The starting design is an antibody Fv that sits against helices and strands of a Paenibacillus dehydrogenase, mainly through its heavy chain (HC), with some help from its light chain (LC).

Target sequence: MPRISYEEAKAKYQLWNEAEDAIATGKAYSIAGRSLTRADMDTVLMMKRKYGRIVDAYENGGRRRSRTSGFYPVDR

Starting design: VH: QVQLVQSGAEVKKPGASVKVSCKASGYKLYLVDMHWVRQAPGQGLEWMGYINDPFEEIKYHQNFKDRVTMTRDTSISTAYMELSRLRSDDTAVYYCARGEAGRIGDGSIHYWGQGTTVTVSS VL: DIVMSQSPSSLSASVGDRVTITCKSSQSLLDSITGKNLLAWYQQKPGKSPKLLIYWASSLESGVPDRFSGSGSGTDFTLTISSLQPEDFATYYCQQSYSGYTFGQGTKLEIK

Predicted structure:
């Protein structure tokens, strides 16, 4: 089970999704006083994927999975 | 309406440890950086370290690195700072304090607890 | 660590005076990505917790009287109180957040 709440996981996913968009378009973006650049993209994607998996666990984890979509964030 | 309420004053002997708690109300402990800052009597502010939640980073100032532990329990919105191997010059007021998180943070510390007096006397 | 040096260490002034406090950092605090200097000013009254006055070197925090202003860039910064009031008796600290977090040693302002 995820160690954090659904609301926390969604908020963190959204934060890192916005970071990715800002970096991809060359816009200034900072989190907790740290400015992000394109050199931070690996970290941004790692965090986005981490919290995306937690969100997916909440949204789908209590249900039987019957699809063959292969949809999970990769890299577990 | 954001408040940080710290545990009460402590009197300790040299060599002991102290653990100060800091309970947040009116907001949650995620997506923020939570700092600990101390102030010895008649002295300035000394940054001890923080937990930076978005980056999952804990950083301690080098003066405290081998004696301080900062933790939190987000389920009860409480942060903790533990300082071990206390000595008389650790006598100070210890503050928990919260920065801002988000897309455009200013890197400053916006909300401060009331402080916890720790007295270390032989 | 980035060293923050404040001057003066203390000063006395009268109500209505213009007061200037300086802060110098051992390296530039300018964030080239945002164009902001990562420097803040705090006020601390006796027996109380610090209070944020100025962030980004010159931006006034909400609820802070406009007699307080900040200026400077790079390594040299100034806090100005344009017309000193009795409630401004306090100690003032600058703080950098460019690399880690460091406070200046403080400036004690006494009202004559």
């Amino acid at each position: 089970m995820p160690r954090i709440s659904y609301e926390e996981a969604k908020a963190k996913y959204q934060l890192w999704n916005e970071a990715e968009d800002a970096i991809a378009t060359g816009k200034a973006y900072s989190i907790a006083g740290r400015s992000l650049t394109r050199a931070d993209m690996d970290t941004v994607l790692m965090m986005k994927r981490k919290y995306g998996r937690i969100v997916d666990a909440y949204e789908n984890g209590g249900r039987r999975r019957s699809r063959t979509s292969g949809f999970y964030p990769v890299d577990r | 309406q954001v408040q940080l309420v710290q545990s009460g004053a402590e009197v300790k002997k040299p060599g002991a440890s102290v653990k100060v708690s800091c309970k947040a109300s009116g907001y949650k402990l995620y997506l923020v950086d939570m700092h600990w800052v101390r102030q010895a009597p008649g002295q300035g502010l000394e940054w001890m370290g923080y937990i930076n939640d978005p980056f999952e980073e804990i950083k301690y100032h080098q003066n405290f690195k081998d004696r301080v532990t900062m933790t939190r329990d987000t389920s009860i919105s409480t942060a903790y700072m533990e300082l071990s191997r206390l000595r008389s010059d650790d006598t100070a007021v210890y503050y928990c304090a919260r920065g801002e998180a988000g897309r455009i943070g200013d890197g400053s510390i916006h909300y401060w607890g009331q402080g916890t007096t720790v007295t270390v006397s032989s | 660590d980035i060293v923050m040096s404040q001057s003066p260490s203390s000063l006395s002034a009268s109500v209505g005076d213009r007061v200037t406090i300086t802060c110098k950092s051992s390296q530039s605090l300018l964030d080239s990505i945002t164009g902001k200097n990562l420097l803040a000013w705090y006020q601390q009254k006796p027996g109380k917790s610090p209070k944020l006055l100025i962030y980004w070197a010159s931006s006034l925090e909400s609820g802070v009287p406009d007699r307080f202003s900040g200026s400077g860039s790079g390594t040299d910064f100034t806090l100005t109180i344009s017309s000193l009031q009795p409630e401004d008796f306090a100690t003032y600290y600058c703080q950098q957040s460019y690399s880690g977090y460091t406070f200046g040693q403080g400036t004690k302002l006494e009202i004559k």

Numbering is sequential along each chain. Binder residues carry HC or LC, and all others belong to the target. Every structure and outcome here comes from computation, not measurement.

CDR-H1 lies along the helix bearing Glu8, Lys12 and Leu15. CDR-H2 meets a hydrophobic patch around Trp16 and Ile31, and its acidic side chains pair with Lys12, Arg34 and Lys50. CDR-H3 hydrogen-bonds to the backbone of Ser30, while CDR-L1 reaches Ser35 and Thr37.

## Round 1

Q: HC Asp33, HC Asn52 and HC Gly102 graze Ala32, and HC Ile104 shares a backbone hydrogen bond with Ser30. What does HC D33E/N52D/G102S/I104G do?

A: It underperforms the start badly in silico and cannot be placed reliably. Extra charge near Ala32 or a floppier CDR-H3 could be responsible.

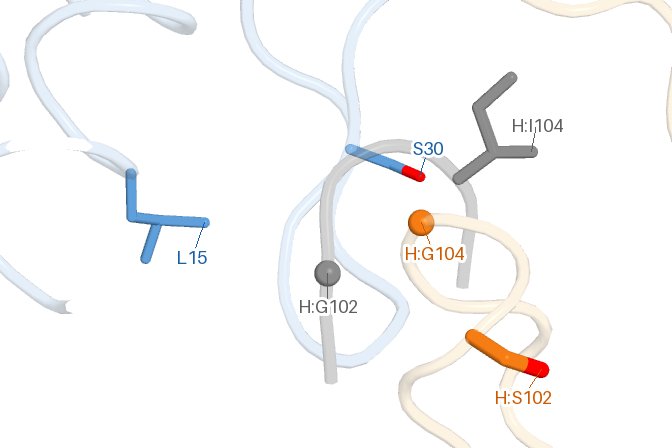
HC G102S/I104G overlaid on the earlier pose near Leu15 and Ser30, with old side chains gray, new ones orange and target residues blue. Each close-up shows one of several predicted models, with close polar atoms joined by dashes; the discussion ignores those that don't recur across predictions.

## Round 2

Q: HC Phe55 nestles among Trp16, Ile31, Arg34 and Leu36. How does HC F55Q fare?

A: It is predicted to bind much more weakly, and its pose is uncertain. A polar amide probably cannot replace an aromatic ring on this largely hydrophobic surface.

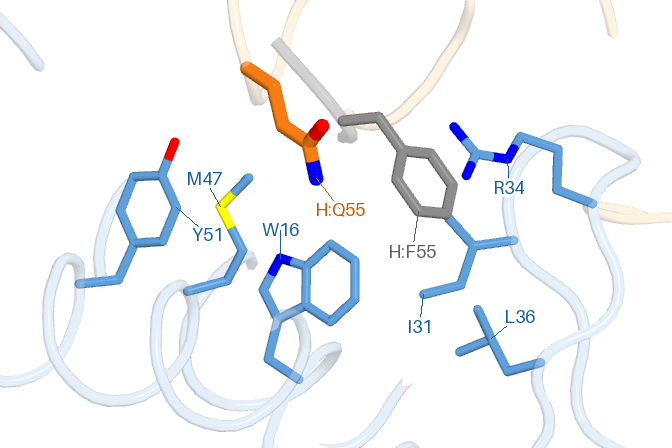
HC F55Q overlaid on the earlier pose among Trp16, Ile31, Arg34 and Leu36.

## Round 3

Q: HC Pro54 rests on Ile31, HC Phe55 covers the hydrophobic patch, and HC Glu56 contacts Met47, Lys50 and Tyr51. What follows from HC P54Y/F55L/E56F?

A: The variant is far inferior by the score, with no dependable pose. Losing proline's rigidity, the ring on the patch and the Lys50 salt bridge may all contribute.

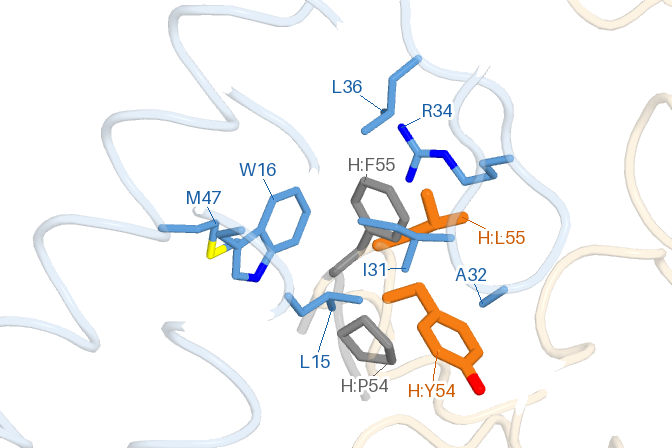
HC P54Y/F55L overlaid on the earlier pose near Leu15, Trp16 and Ile31.

## Round 4

Q: HC Tyr30 leans on Glu8, HC Asn52 skims Ala32, HC Asp53 pairs with Lys12, and HC Arg103 contacts Tyr29 and Ser30. What about HC Y30W/N52Y/D53S/R103G?

A: It underperforms heavily in silico, leaving its placement unresolved. The larger rings may crowd the interface, while glycine offers Tyr29 no side chain.

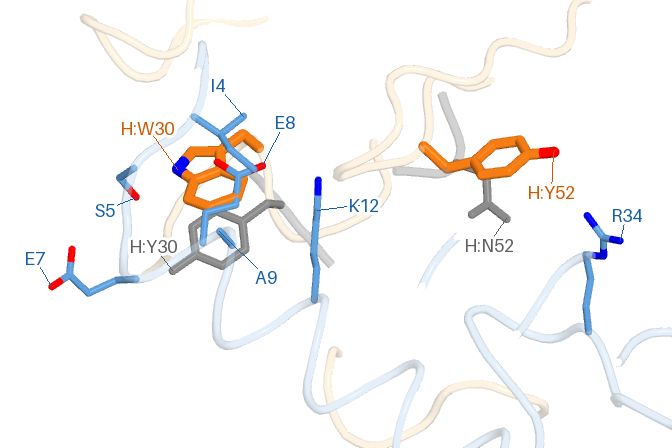
HC Y30W/N52Y overlaid on the earlier pose near Glu8, Lys12 and Arg34.

## Round 5

Q: HC Asp53 forms a salt bridge with Lys12 but lies near the negative Glu8. How does HC D53P compare?

A: It is predicted to bind more tightly and becomes the running best. The proline's backbone hydrogen-bonds to Lys12, HC Asn52 bonds to Ala32's backbone, and HC Pro54 gains Leu15 and Ala32. HC Leu31 loses its packing against Lys12, as does HC Glu56 against Met47. Relieving repulsion and stiffening the loop plausibly outweigh the lost salt bridge.

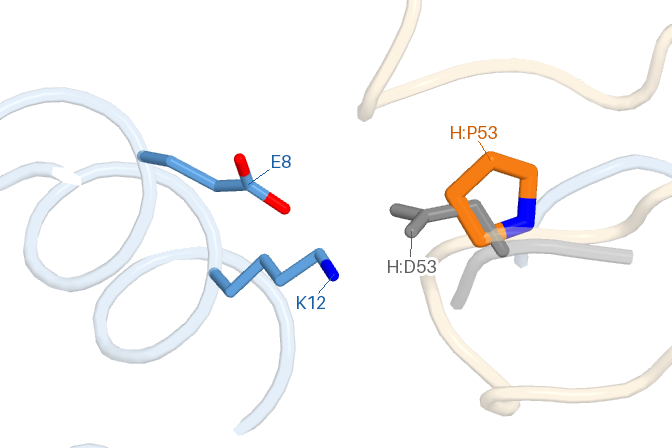
HC D53P beside Glu8 and Lys12.

## Round 6

Q: HC Tyr50 brushes Arg34, HC Glu56 bonds with Lys50 and Tyr51, and HC Gly105's backbone bonds to Ser30. What does HC Y50F/E56Y/G105Y bring?

A: By the score it is far inferior to the running best, and its pose is unreliable. The missing acid or the bulk of the new tyrosines could explain this.

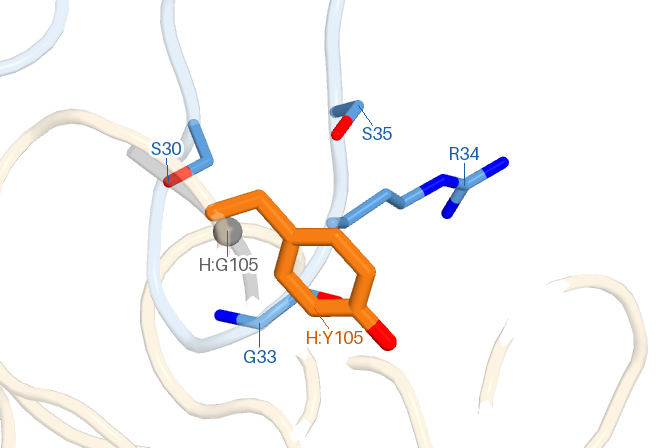
HC G105Y near Ser30, Gly33, Arg34 and Ser35.

## Round 7

Q: HC Asp33 and HC Asn52 contact Ala32, HC Pro53 bonds to Lys12, and LC Thr34 skims Ala28 and Ser35. How does HC D33Y/N52F/P53Q with LC T34H fare?

A: Predicted binding is much weaker, and no clear pose emerges. Large rings may not fit around Ala32, and the helpful proline is gone.

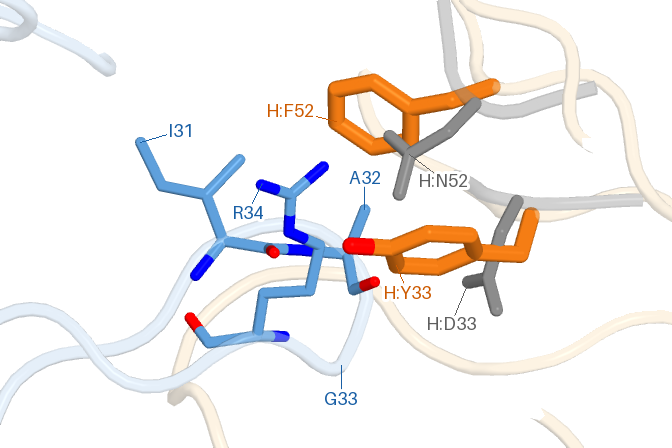
HC D33Y/N52F overlaid on the earlier pose near Ala32, Gly33 and Arg34.

## Round 8

Q: HC Gly102 only grazes Ser30. What happens with HC G102E?

A: It underperforms by a wide margin in silico. The glutamate finds no lasting partner, though HC Ile104 settles against Ser30. The contacts do not explain the drop; this version of the loop may need glycine's flexibility.

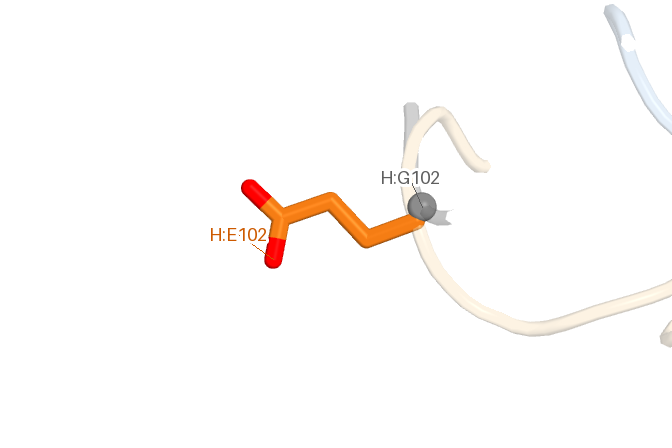
HC G102E, with no target residue close enough to draw.

## Round 9

Q: HC Ala101 has no persistent contact with the target. What does HC A101G do?

A: It is about level by the score and is not kept. Glycine also makes no lasting contact, while HC Glu56 gains packing against Lys50. The methyl group seems to matter little.

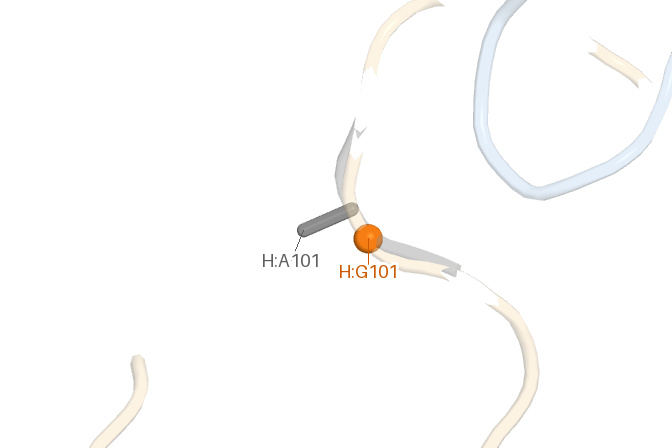
HC A101G, with no target residue within drawing range.

## Round 10

Q: HC Tyr30 lies against Glu8 and Lys12, HC Asp33 and HC Asn52 meet Ala32, and LC Ser97 has no regular partner. What about HC Y30F/D33E/N52D with LC S97G?

A: It is expected to bind far more weakly and lacks a trustworthy pose. HC D33E/N52D recurs from round 1, casting suspicion on that pair without isolating it.

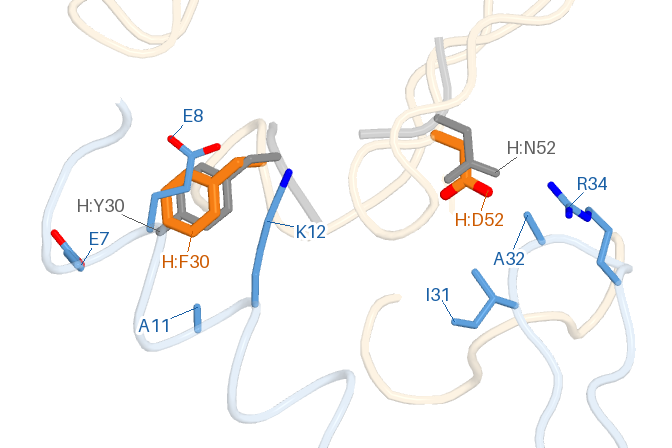
HC Y30F/N52D near Glu8, Lys12, Ala32 and Arg34.

## Round 11

Q: HC Arg103 engages Leu15, Glu18, Tyr29 and Ser30. HC Gly102 brushes Ser30, HC Gly107 brushes Gly33, and LC Tyr98 has no stable contact. How does HC G102E/R103T/G107K with LC Y98D compare?

A: It outperforms the running best in silico, and all four mutations carry forward. HC Thr103 merely grazes Ser30, HC Lys107 grazes Gly33, and neither new acid finds a partner. HC Glu56 gains packing against Lys50, but contacts with Ala11 and Ala32 fade. These changes leave the gain unexplained. Since HC G102E is harmful alone, its effect apparently depends on the accompanying mutations.

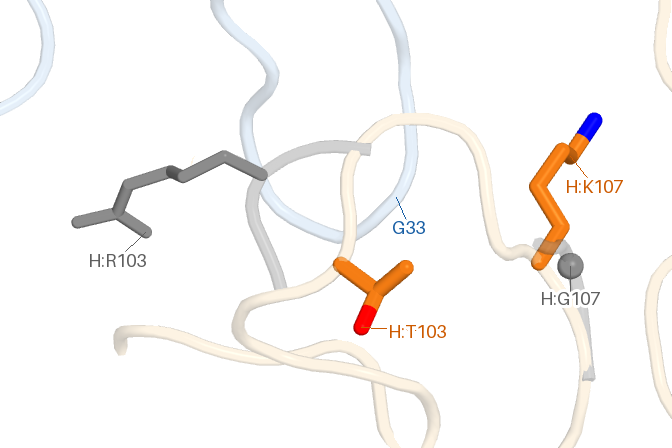
HC R103T/G107K near Gly33, with the old binder overlaid on the new pose.

## Round 12

Q: HC Glu56 lies along Lys50, forms a salt bridge with it and hydrogen-bonds to Tyr51. What follows from HC E56W?

A: The variant is far inferior by the score, with an uncertain placement. Tryptophan is bulky and cannot form the salt bridge, suggesting that this site prefers a smaller, acidic residue.

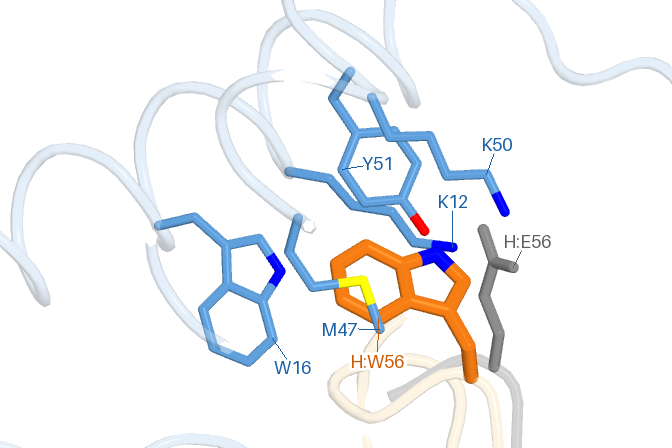
HC E56W overlaid on the earlier pose near Lys12, Lys50 and Tyr51.

## Round 13

Q: HC Tyr50 bonds to Arg34, HC Pro54 covers Leu15, Ile31 and Ala32, HC Glu56 pairs with Lys50, and HC Lys107 skims Gly33. What does HC Y50D/P54Y/E56R/K107Q do?

A: It underperforms severely in silico, without a credible pose. Arginine probably repels Lys50, and tyrosine may overfill the proline's niche.

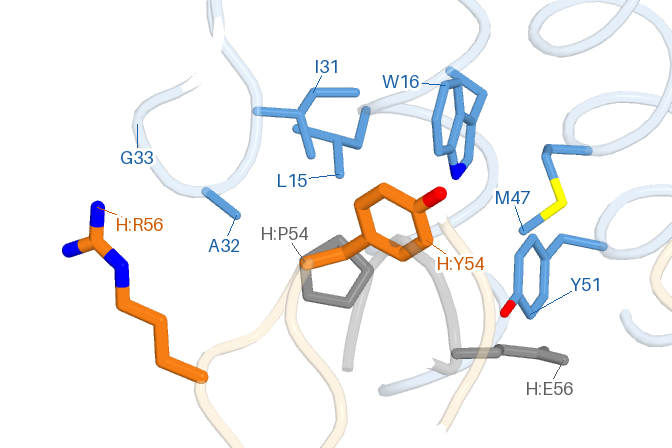
HC P54Y/E56R near Leu15, Trp16, Ile31 and Tyr51.

## Round 14

Q: HC Asn52 grazes Ala32 and Arg34, HC Pro53 bonds to Lys12, HC Phe55 presses against Trp16, Ile31 and Arg34, and HC Lys107 brushes Gly33. How does HC N52D/P53N/F55Q/K107Y fare?

A: Much weaker binding is predicted, and the pose is unresolved. HC F55Q, damaging alone in round 2, is a likely contributor.

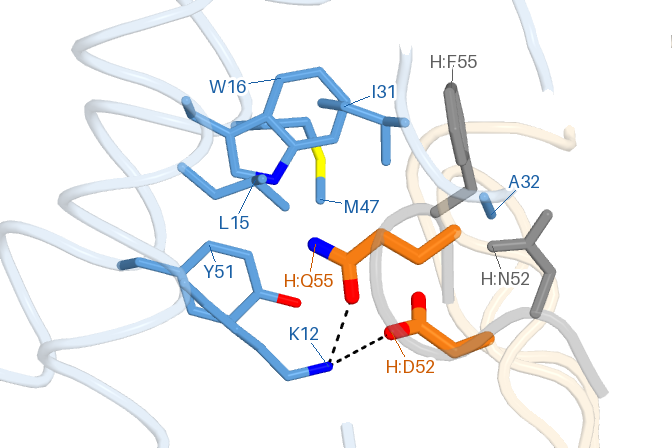
HC N52D/F55Q near Trp16, Ile31 and Ala32.

## Round 15

Q: HC Asn52, HC Pro53 and HC Phe55 sit as just described, while HC Thr103 lightly meets Ser30. What about HC N52D/P53I/F55H/T103N?

A: It is far inferior by the score and cannot be positioned with confidence. Histidine keeps a ring but may be too polar for the patch, though the other mutations cloud that reading.

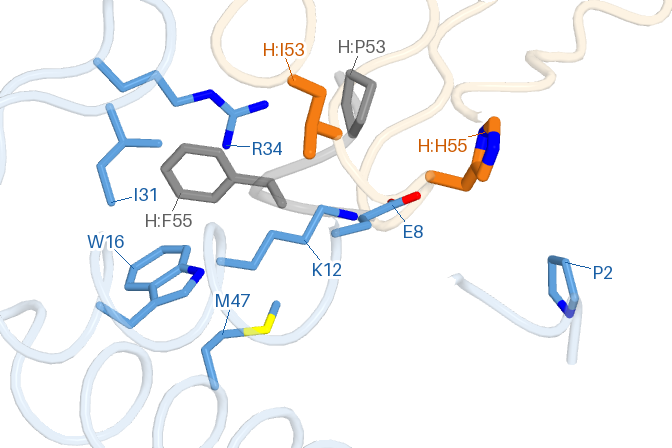
HC P53I/F55H overlaid on the earlier pose near Lys12, Trp16 and Ile31.

## Round 16

Q: HC Asp33 skims Ala32, HC Asp106 skims Gly33, and HC Ser108 has no lasting contact. What does HC D33P/D106Y/S108A bring?

A: It underperforms in silico. HC Pro33 rests on Ala32, while the other new residues find no partner. HC Leu31 regains Ala11 and HC Thr103 makes a backbone bond with Ser30, but HC Ile104 loses Ala28. The contacts offer no clear reason for the decline.

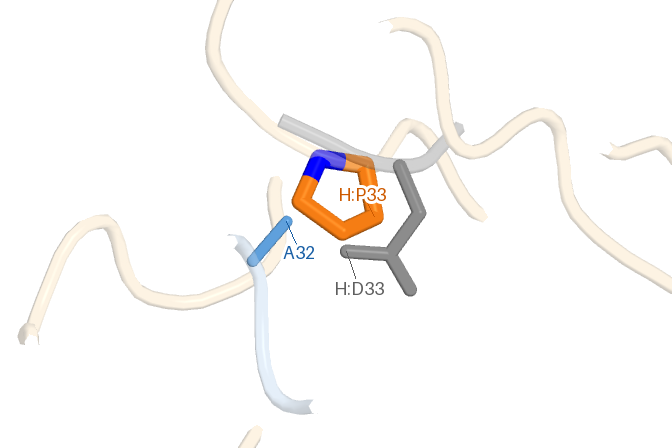
HC D33P beside Ala32.

## Round 17

Q: HC Glu56 engages Lys50 and Tyr51, HC Ala101 has no regular partner, and HC Ile104 lies across Ala28, Tyr29 and Ser30. How does HC E56D/A101G/I104S compare?

A: It is superior by the score and becomes the running best. HC Asp56 forms salt bridges with both Lys12 and Lys50 and keeps the Tyr51 bond. HC Ser104 bonds backbone to backbone with Gly33, and HC Gly101 grazes Ala32 and Gly33. HC Leu31, HC Asn52 and HC Phe55 recover Ala11, Ala32 and Leu36 respectively, while HC Tyr50 loses its Arg34 bond. A shorter acid and a reshaped CDR-H3 may seat the binder better, but their effects cannot be separated.

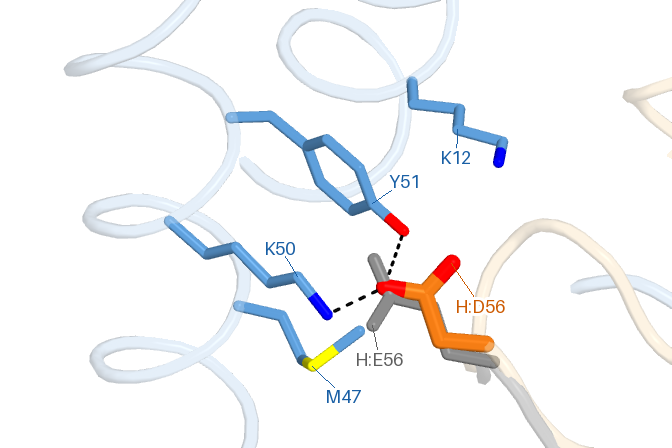
HC E56D among Lys12, Met47, Lys50 and Tyr51.

## Round 18

Q: HC Val32 brushes Ala32, HC Asn52 bonds to that alanine's backbone, and LC Ile33 leans on Thr37. What happens with HC V32I/N52D and LC I33L?

A: The variant is predicted to bind far more weakly. HC Asp52 trades the backbone bond for an Arg34 salt bridge, LC Leu33 adds Ser35, and HC Ile32 has no persistent contact. HC Pro54 loses Ala32 and HC Phe55 loses Leu36, so the new charge pair may pull CDR-H2 out of position.

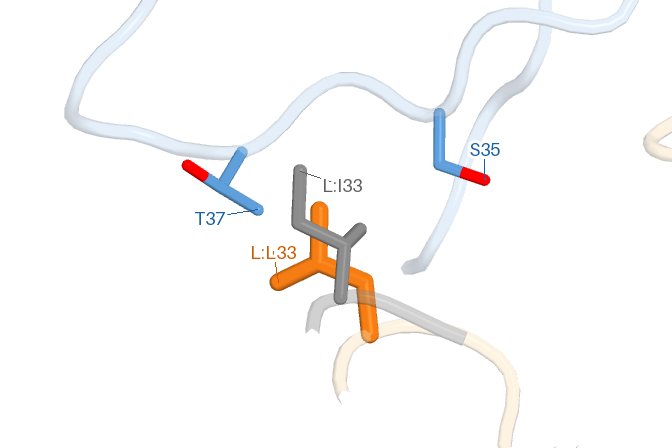
LC I33L beside Ser35 and Thr37.

## What this target wants

The best design overall comes from round 17 and is far superior to the start by the score. It carries HC D53P/E56D/A101G/G102E/R103T/I104S/G107K and LC Y98D, and its interface is predicted with confidence.

Final design: VH: QVQLVQSGAEVKKPGASVKVSCKASGYKLYLVDMHWVRQAPGQGLEWMGYINPPFDEIKYHQNFKDRVTMTRDTSISTAYMELSRLRSDDTAVYYCARGEGETSGDKSIHYWGQGTTVTVSS VL: DIVMSQSPSSLSASVGDRVTITCKSSQSLLDSITGKNLLAWYQQKPGKSPKLLIYWASSLESGVPDRFSGSGSGTDFTLTISSLQPEDFATYYCQQSDSGYTFGQGTKLEIK

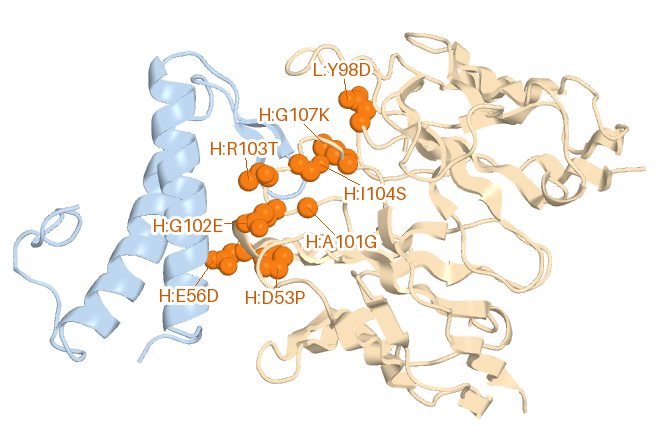
The whole final complex, with the target pale blue, the binder pale orange and side chains that differ from the start as orange spheres.

The predictions favor an interface built around CDR-H2. Its center is nonpolar, with compact HC Pro54 against Leu15, Ile31 and Ala32, and aromatic HC Phe55 against Trp16, Ile31, Arg34 and Leu36. Beside them, HC Pro53 is preferred to an acid near Glu8. Acids suit the positive rim, where HC Asp56 meets Lys12 and Lys50 and the untested HC Glu57 meets Arg34.

HC Tyr30, HC Leu31 and LC Ile33 add peripheral packing. The backbone of Ala32 and Gly33 offers hydrogen bonds, taken up by neutral HC Asn52 and the backbones of HC Glu102 and HC Ser104.

The predictions argue against a polar replacement for HC Phe55 or a bulky one for HC Asp56. They also disfavor making that acid positive or replacing HC Asp33, HC Asn52 or HC Pro54, although this evidence comes only from combined mutations. CDR-H3 mutations are best judged together, since one that underperforms alone can belong to a combination that outperforms in silico.